The target is a STAS domain-containing protein from a Fibrobacter species. Its site is a largely helical surface where leucine, valine and tyrosine side chains lie among small and polar residues.

Target sequence: MSEVDNLALEVTLKNSEDTPLLELTGRIVDADVKKFQRRIEQLYKKKHQQIVVDVSHATFMDSHGLGTIVYYHTLMQKEKRVLVILNANPDRASYLNRLFELTNLDKVLKIVQHL

The starting design was a 75-residue minibinder: MKKKEIKKKLKEIKKNYPKFAKKLEKYSNSGVDIREILLKLGFYFFAAEDEEIRKEGREAFDELLKLVQEEIKEN

Modelled complex:
Amino acid sequence: MSEVDNLALEVTLKNSEDTPLLELTGRIVDADVKKFQRRIEQLYKKKHQQIVVDVSHATFMDSHGLGTIVYYHTLMQKEKRVLVILNANPDRASYLNRLFELTNLDKVLKIVQHL
Amino acid sequence: MKKKEIKKKLKEIKKNYPKFAKKLEKYSNSGVDIREILLKLGFYFFAAEDEEIRKEGREAFDELLKLVQEEIKEN
């Protein structure tokens, strides 16, 4: 069974000591967004200066997923902390690359192709 | 994103979500920059104490995002 056939979002925490990286794999939609929200809230409360959200393997994001990123970006920015969005997907036509470009959020969010 | 489509959607949001529209006007009175709208109102969509404002904000955020999603499908 290919990863595309699995609709469930997987949220994996990596590099947790100084700069935690939260890896999102799959579709960031509906009730599964709560998995992402709980994990990023936990990291936010630990007061890390930098949190990385890796969307390189995410295939879709609904308004709740995007809103969560915007919410924590804004919250952390007010506290002089940085939310970094890692998107290593080189396909400029991919959903997430198009989403960030068309919303112009790529001009405000710190989106990088590599760390 | 075309300014005309954003302006049209904002008019519809004003009609359909009056409590939320007042928040939108406060943060984006002169602009139709969807980036600015999403950033400023995303915080309010999830943090507002009034449940009706949260609901209206979430639905309006969804409607704005649908313009982007439709453009992705068309291209």

The binder's third helix lay against target residues Gly67 to Leu75 and Thr103 to Val108, while its fourth reached the regions around Ser63 and Leu102. All structures and effects on binding described here were computed by a predictive model, and none was measured.

The first mutant, R35V, replaced a third-helix arginine of the binder that rested against target Asn104 and Val108. The predicted consequence for complex formation was a loss. The model could not place this mutant reliably, so any reason is tentative, but valine branches close to the backbone and may have suited this spot poorly.

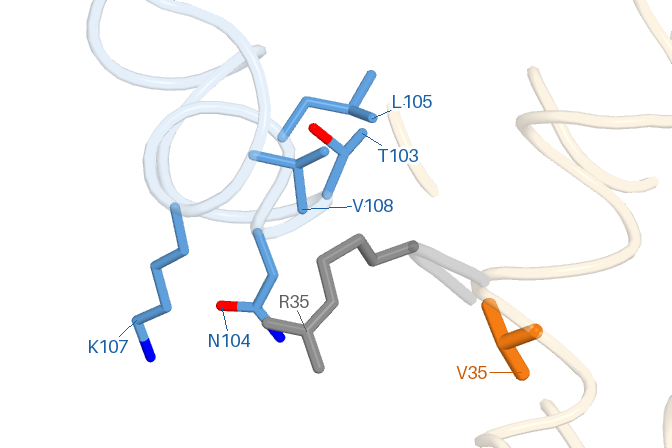
R35V laid onto the earlier pose near Thr103, Asn104 and Val108, with the old side chain gray, the new one orange and target residues blue. Dashes in these pictures mark polar contacts in a single prediction; the discussion ignores those that don't recur across predictions.

The next mutant combined F45W, in the third helix, with D62E, in the fourth. Binder Phe45 had no consistent contact with the target, and Asp62 hydrogen-bonded to target Ser63. Predicted affinity turned out far higher, making this the running best. Trp45 now lay against target Ser63 and His64, while Glu62 kept the hydrogen bond. The larger indole plausibly reached surface that phenylalanine could not, although neither substitution was tested alone.

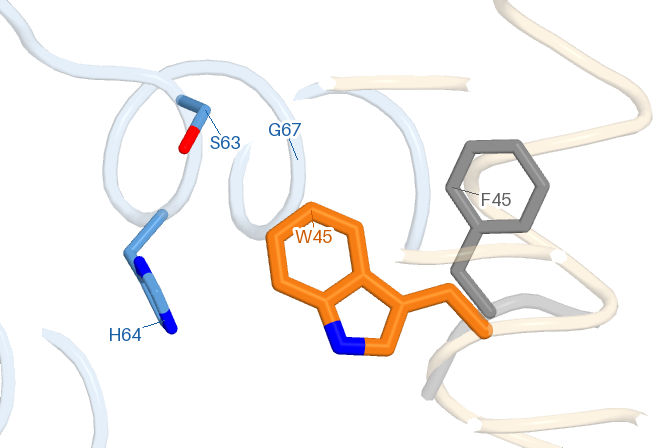
F45W beside target Ser63, His64 and Gly67.

L39W and W45T then changed that tryptophan together with binder Leu39, a third-helix residue touching target Val70, Leu105 and Val108. With both in place, modelled binding fell sharply, and they were discarded. No dependable pose emerged. Crowding at position 39 and loss of the indole at 45 were both possible causes.

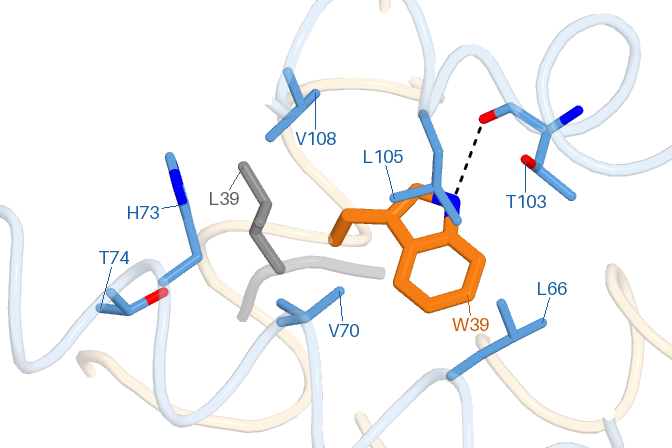
L39W among target Val70, Thr74, Leu105 and Val108.

R35S returned to binder Arg35, which in the running best touched target Asn104, Leu105 and Val108 and made a backbone-to-backbone hydrogen bond with Thr103. Carrying R35S, the modelled complex appeared more stable, and this mutant became the running best. Serine kept the backbone bond and the contacts with Asn104 and Leu105. Binder Asp33 now reached target Asn104, Phe61 reached Val70 and Glu62 settled against Ser63, although Leu39 left Leu105. A small side chain without valine's branch may have let the binder seat more comfortably.

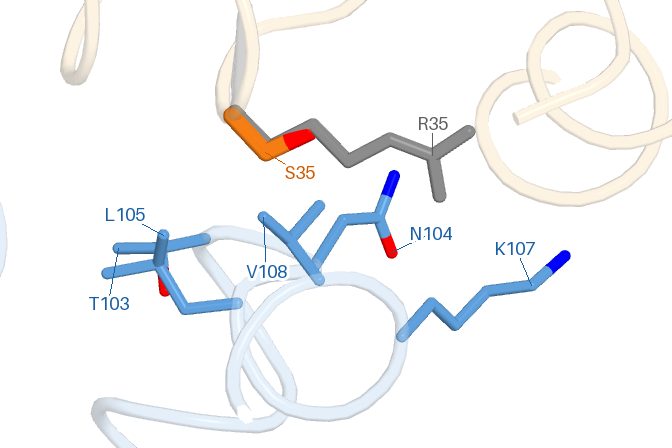
R35S beside target Thr103, Asn104, Leu105 and Val108.

F61M replaced a fourth-helix ring of the binder that covered target Ser63, Leu66, Gly67 and Val70. Introducing it gave much looser predicted binding, so Phe61 stayed. Methionine touched only Leu66 and Gly67, and binder Glu62 lost its hydrogen bond to target Ser63. Glycine leaves an open patch on a helix, which a broad, rigid ring probably filled better than a flexible chain.

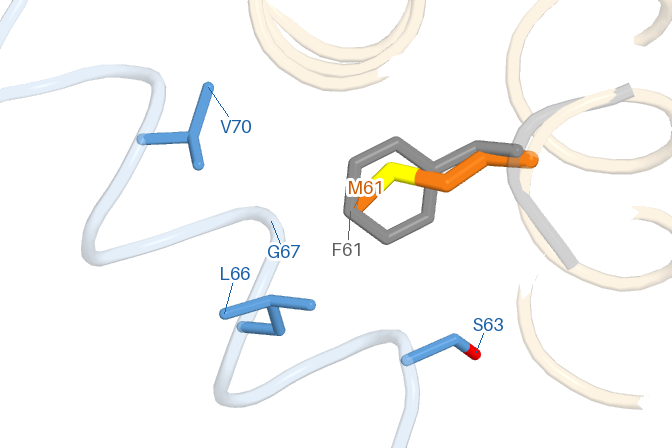
F61M against target Ser63, Leu66, Gly67 and Val70.

E71A and I72K altered the far end of the fourth helix, where binder Glu71 touched target Leu102 and Ile72 nestled among Tyr95, Arg98, Leu99 and Leu102. Once they were made, the binder was expected to grip more loosely than the running best, and neither was kept. Neither new residue held a lasting contact. Lysine seemed ill suited to a mostly hydrophobic patch bordered by arginine, but the alanine may also have contributed.

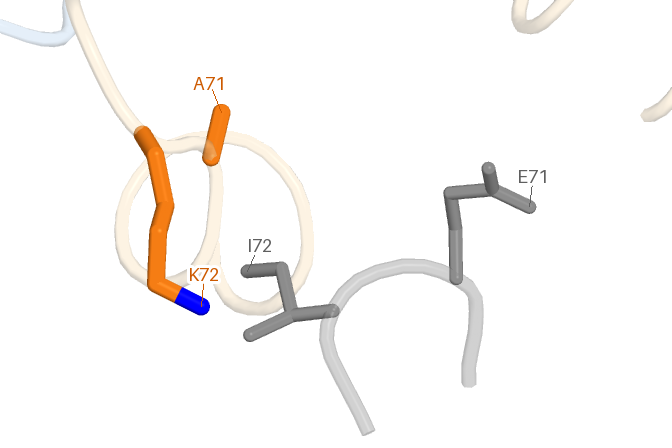
I72K and E71A, with the old binder laid onto the new pose and no target residue near enough to draw.

L39I exchanged binder Leu39, now touching target Val70 and Val108, for its isomer. It made essentially no difference to predicted complex formation, and leucine remained. Isoleucine kept those contacts and added Leu105, suggesting that either aliphatic shape could serve this hydrophobic patch.

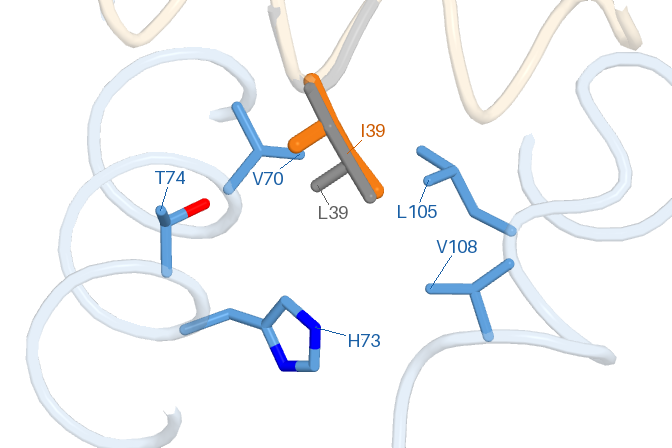
L39I near target Val70, Leu105 and Val108.

Y17F and L39D paired a change at the same leucine with one at binder Tyr17, a loop residue leaning on target Leu102. Computed affinity turned out far lower, and the running best stood. The mutant had no trustworthy pose. Burying a carboxylate between valines would probably cost more than removing a tyrosine hydroxyl, though the effects were not separated.

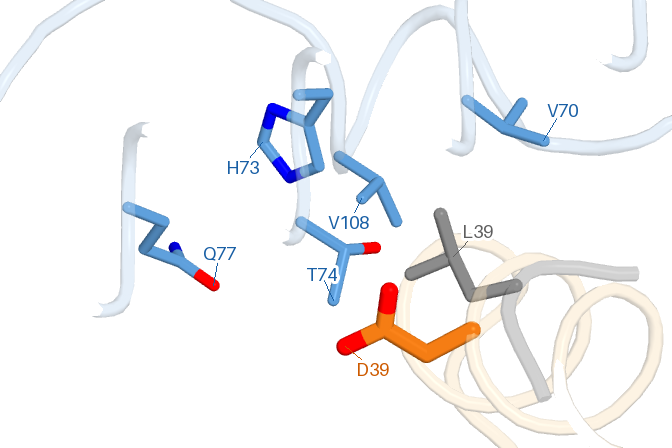
L39D laid onto the earlier pose near target Val70, Thr74 and Val108.

G42A added a methyl group in the third helix, where binder Gly42 only grazed target Val70 and Tyr71. With it in place, predicted binding stayed about level, so glycine was retained. Ala42 met target Val70, but binder Phe61 lost touch with that valine and Glu62 fitted less closely against target Ser63. These shifts may have cancelled out.

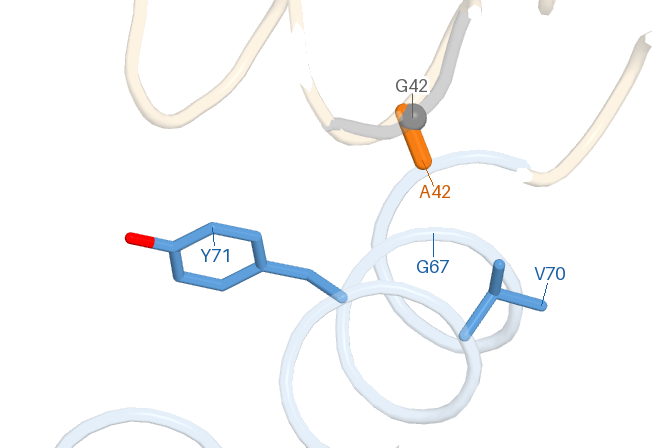
G42A facing target Gly67, Val70 and Tyr71.

L38M changed a third-helix leucine of the binder that rested on target Thr103. The modelled complex appeared about as stable as the running best, which was kept. Methionine made the same contact, so a nonpolar chain of similar size seemed sufficient.

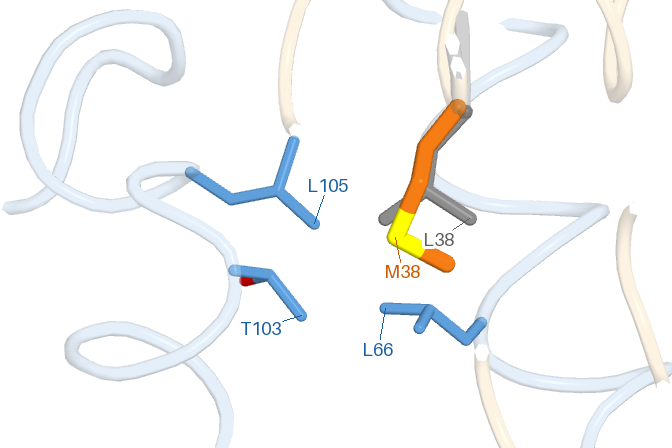
L38M near target Leu66, Thr103 and Leu105.

Y17V and F61L removed the binder's ring on target Leu102 and its ring across Ser63, Leu66, Gly67 and Val70. Introducing them gave looser predicted binding, and both were dropped. Val17 made no regular contact, Leu61 touched only Ser63, and binder Glu62 lost its hydrogen bond. New contacts from binder Leu38 to target Leu105 and binder Leu65 to target Asp62 apparently did not compensate for the shorter reach of the replacements.

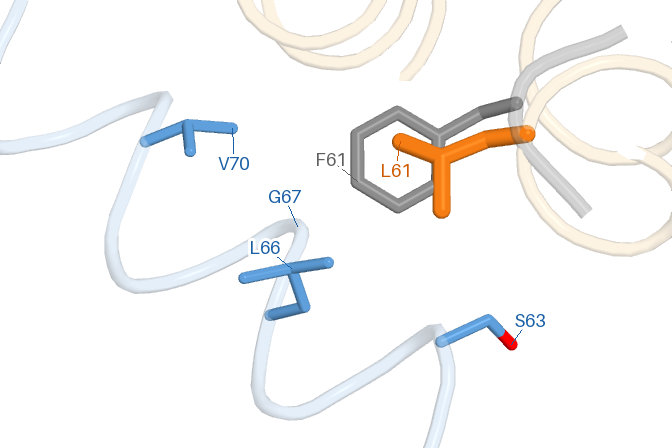
F61L beside target Ser63, Leu66, Gly67 and Val70.

F61G and E71L stripped away that same phenylalanine side chain and replaced the binder glutamate touching target Leu102. Once they were made, the binder was predicted to hold far more loosely, leaving the running best unchanged. Gly61 had no stable contact, and Leu71 merely brushed target Arg98 and Leu102. The hydrogen bond to target Ser63 disappeared, and binder Lys2 came near the like-charged target Arg98. Given the F61M result, the missing ring was the likelier cause.

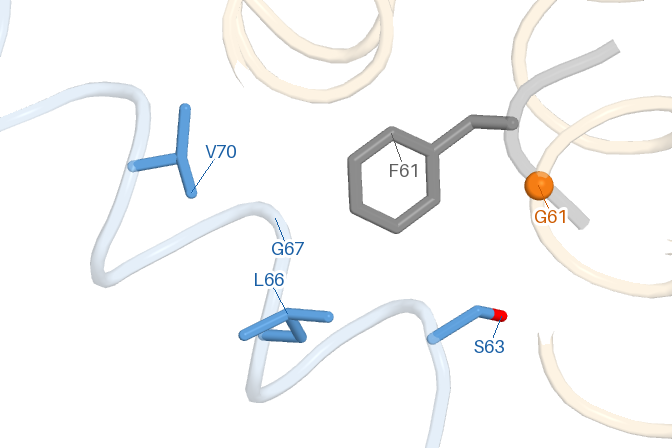
F61G opposite target Ser63, Leu66, Gly67 and Val70.

G42F put a ring where binder Gly42 had skimmed target Val70 and Tyr71. The predicted consequence for complex formation was a large loss, and it was not adopted. The model found no convincing placement. Since alanine had been tolerated, the gap probably had room for a methyl group but not a benzyl group.

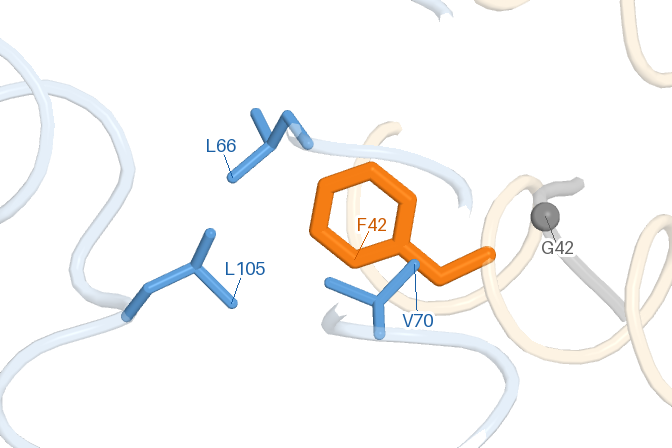
G42F laid onto the earlier pose near target Leu66, Val70 and Leu105.

F46M and F61L replaced both binder phenylalanines flanking target Gly67, of which Phe46, in the third helix, also touched Thr68 and Tyr71. Predicted affinity turned out much lower, so both rings stayed. Met46 made no sustained contact, and Leu61 scarcely reached target Ser63 and Leu66. Binder Ser35 lost its backbone bond and Trp45 left target Ser63, suggesting that the rings together had held the wider interface in position.

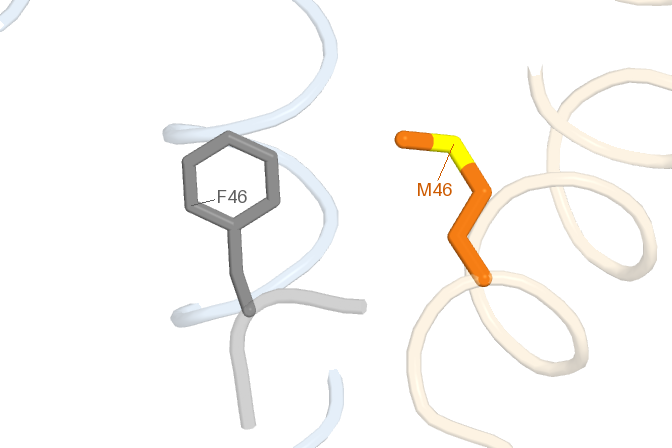
F46M with the old binder laid onto the new pose and no target residue near enough to draw.

S35I and L39F enlarged binder Ser35, which lay along target Thr103 to Leu105, and Leu39, which met Val70 and Val108. With both in place, computed binding fell steeply, and neither was carried forward. No reliable pose was obtained. Isoleucine branches like the earlier valine at 35, and phenylalanine is bulky like the earlier tryptophan at 39, so either could have interfered.

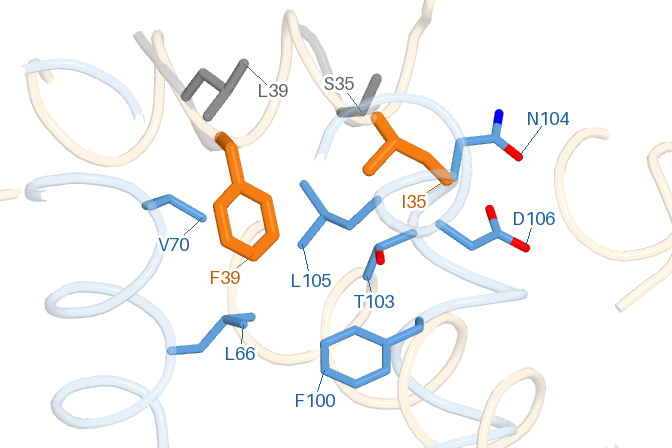
L39F and S35I laid onto the earlier pose near target Val70, Thr103, Asn104 and Leu105.

I34Q and F46I changed binder Ile34, which touched target Thr103 from the third helix, and the ring covering Gly67, Thr68 and Tyr71. Carrying them, the modelled complex appeared far less stable than the running best. Gln34 kept the Thr103 contact, reached Asn104 and hydrogen-bonded to the backbone of target Leu102, whereas Ile46 retained only Tyr71. Lost aromatic coverage plausibly outweighed the new bond, although the glutamine's own effect remained unknown.

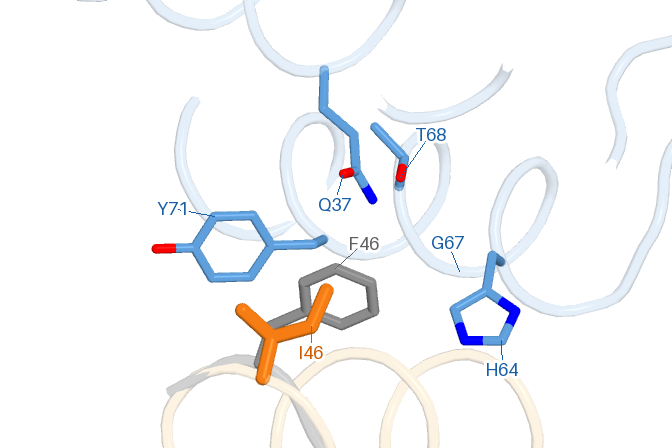
F46I near target Gly67, Thr68 and Tyr71.

The best design overall was therefore the mutant carrying F45W, D62E and R35S, which had a confidently modelled interface and was predicted to bind far better than the start.

Final sequence: MKKKEIKKKLKEIKKNYPKFAKKLEKYSNSGVDISEILLKLGFYWFAAEDEEIRKEGREAFEELLKLVQEEIKEN

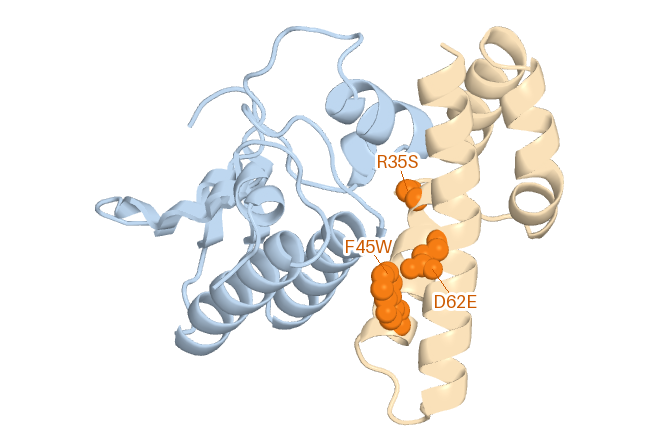
The whole final complex, with the target pale blue, the binder pale orange and side chains that differ from the start shown as orange spheres.

The predictions favored aromatic coverage of the target helix running from Ser63 to Tyr71. Binder Phe61 had the clearest support, while the evidence for Phe46 and for Trp45, accompanied by Glu62 bonding to target Ser63, came from paired substitutions. They also favored serine at binder position 35 beside the target's Thr103 backbone, leucine or isoleucine at 39, leucine or methionine at 38, and glycine or alanine at 42. Less directly, they supported keeping the hydrophobic Ile72 against target Tyr95, Leu99 and Leu102. The changes to avoid were smaller or nonaromatic residues at 61, a ring at 42 and valine at 35 and, on less direct evidence, bulk or charge at 39, lysine at 72 and loss of the ring at 46.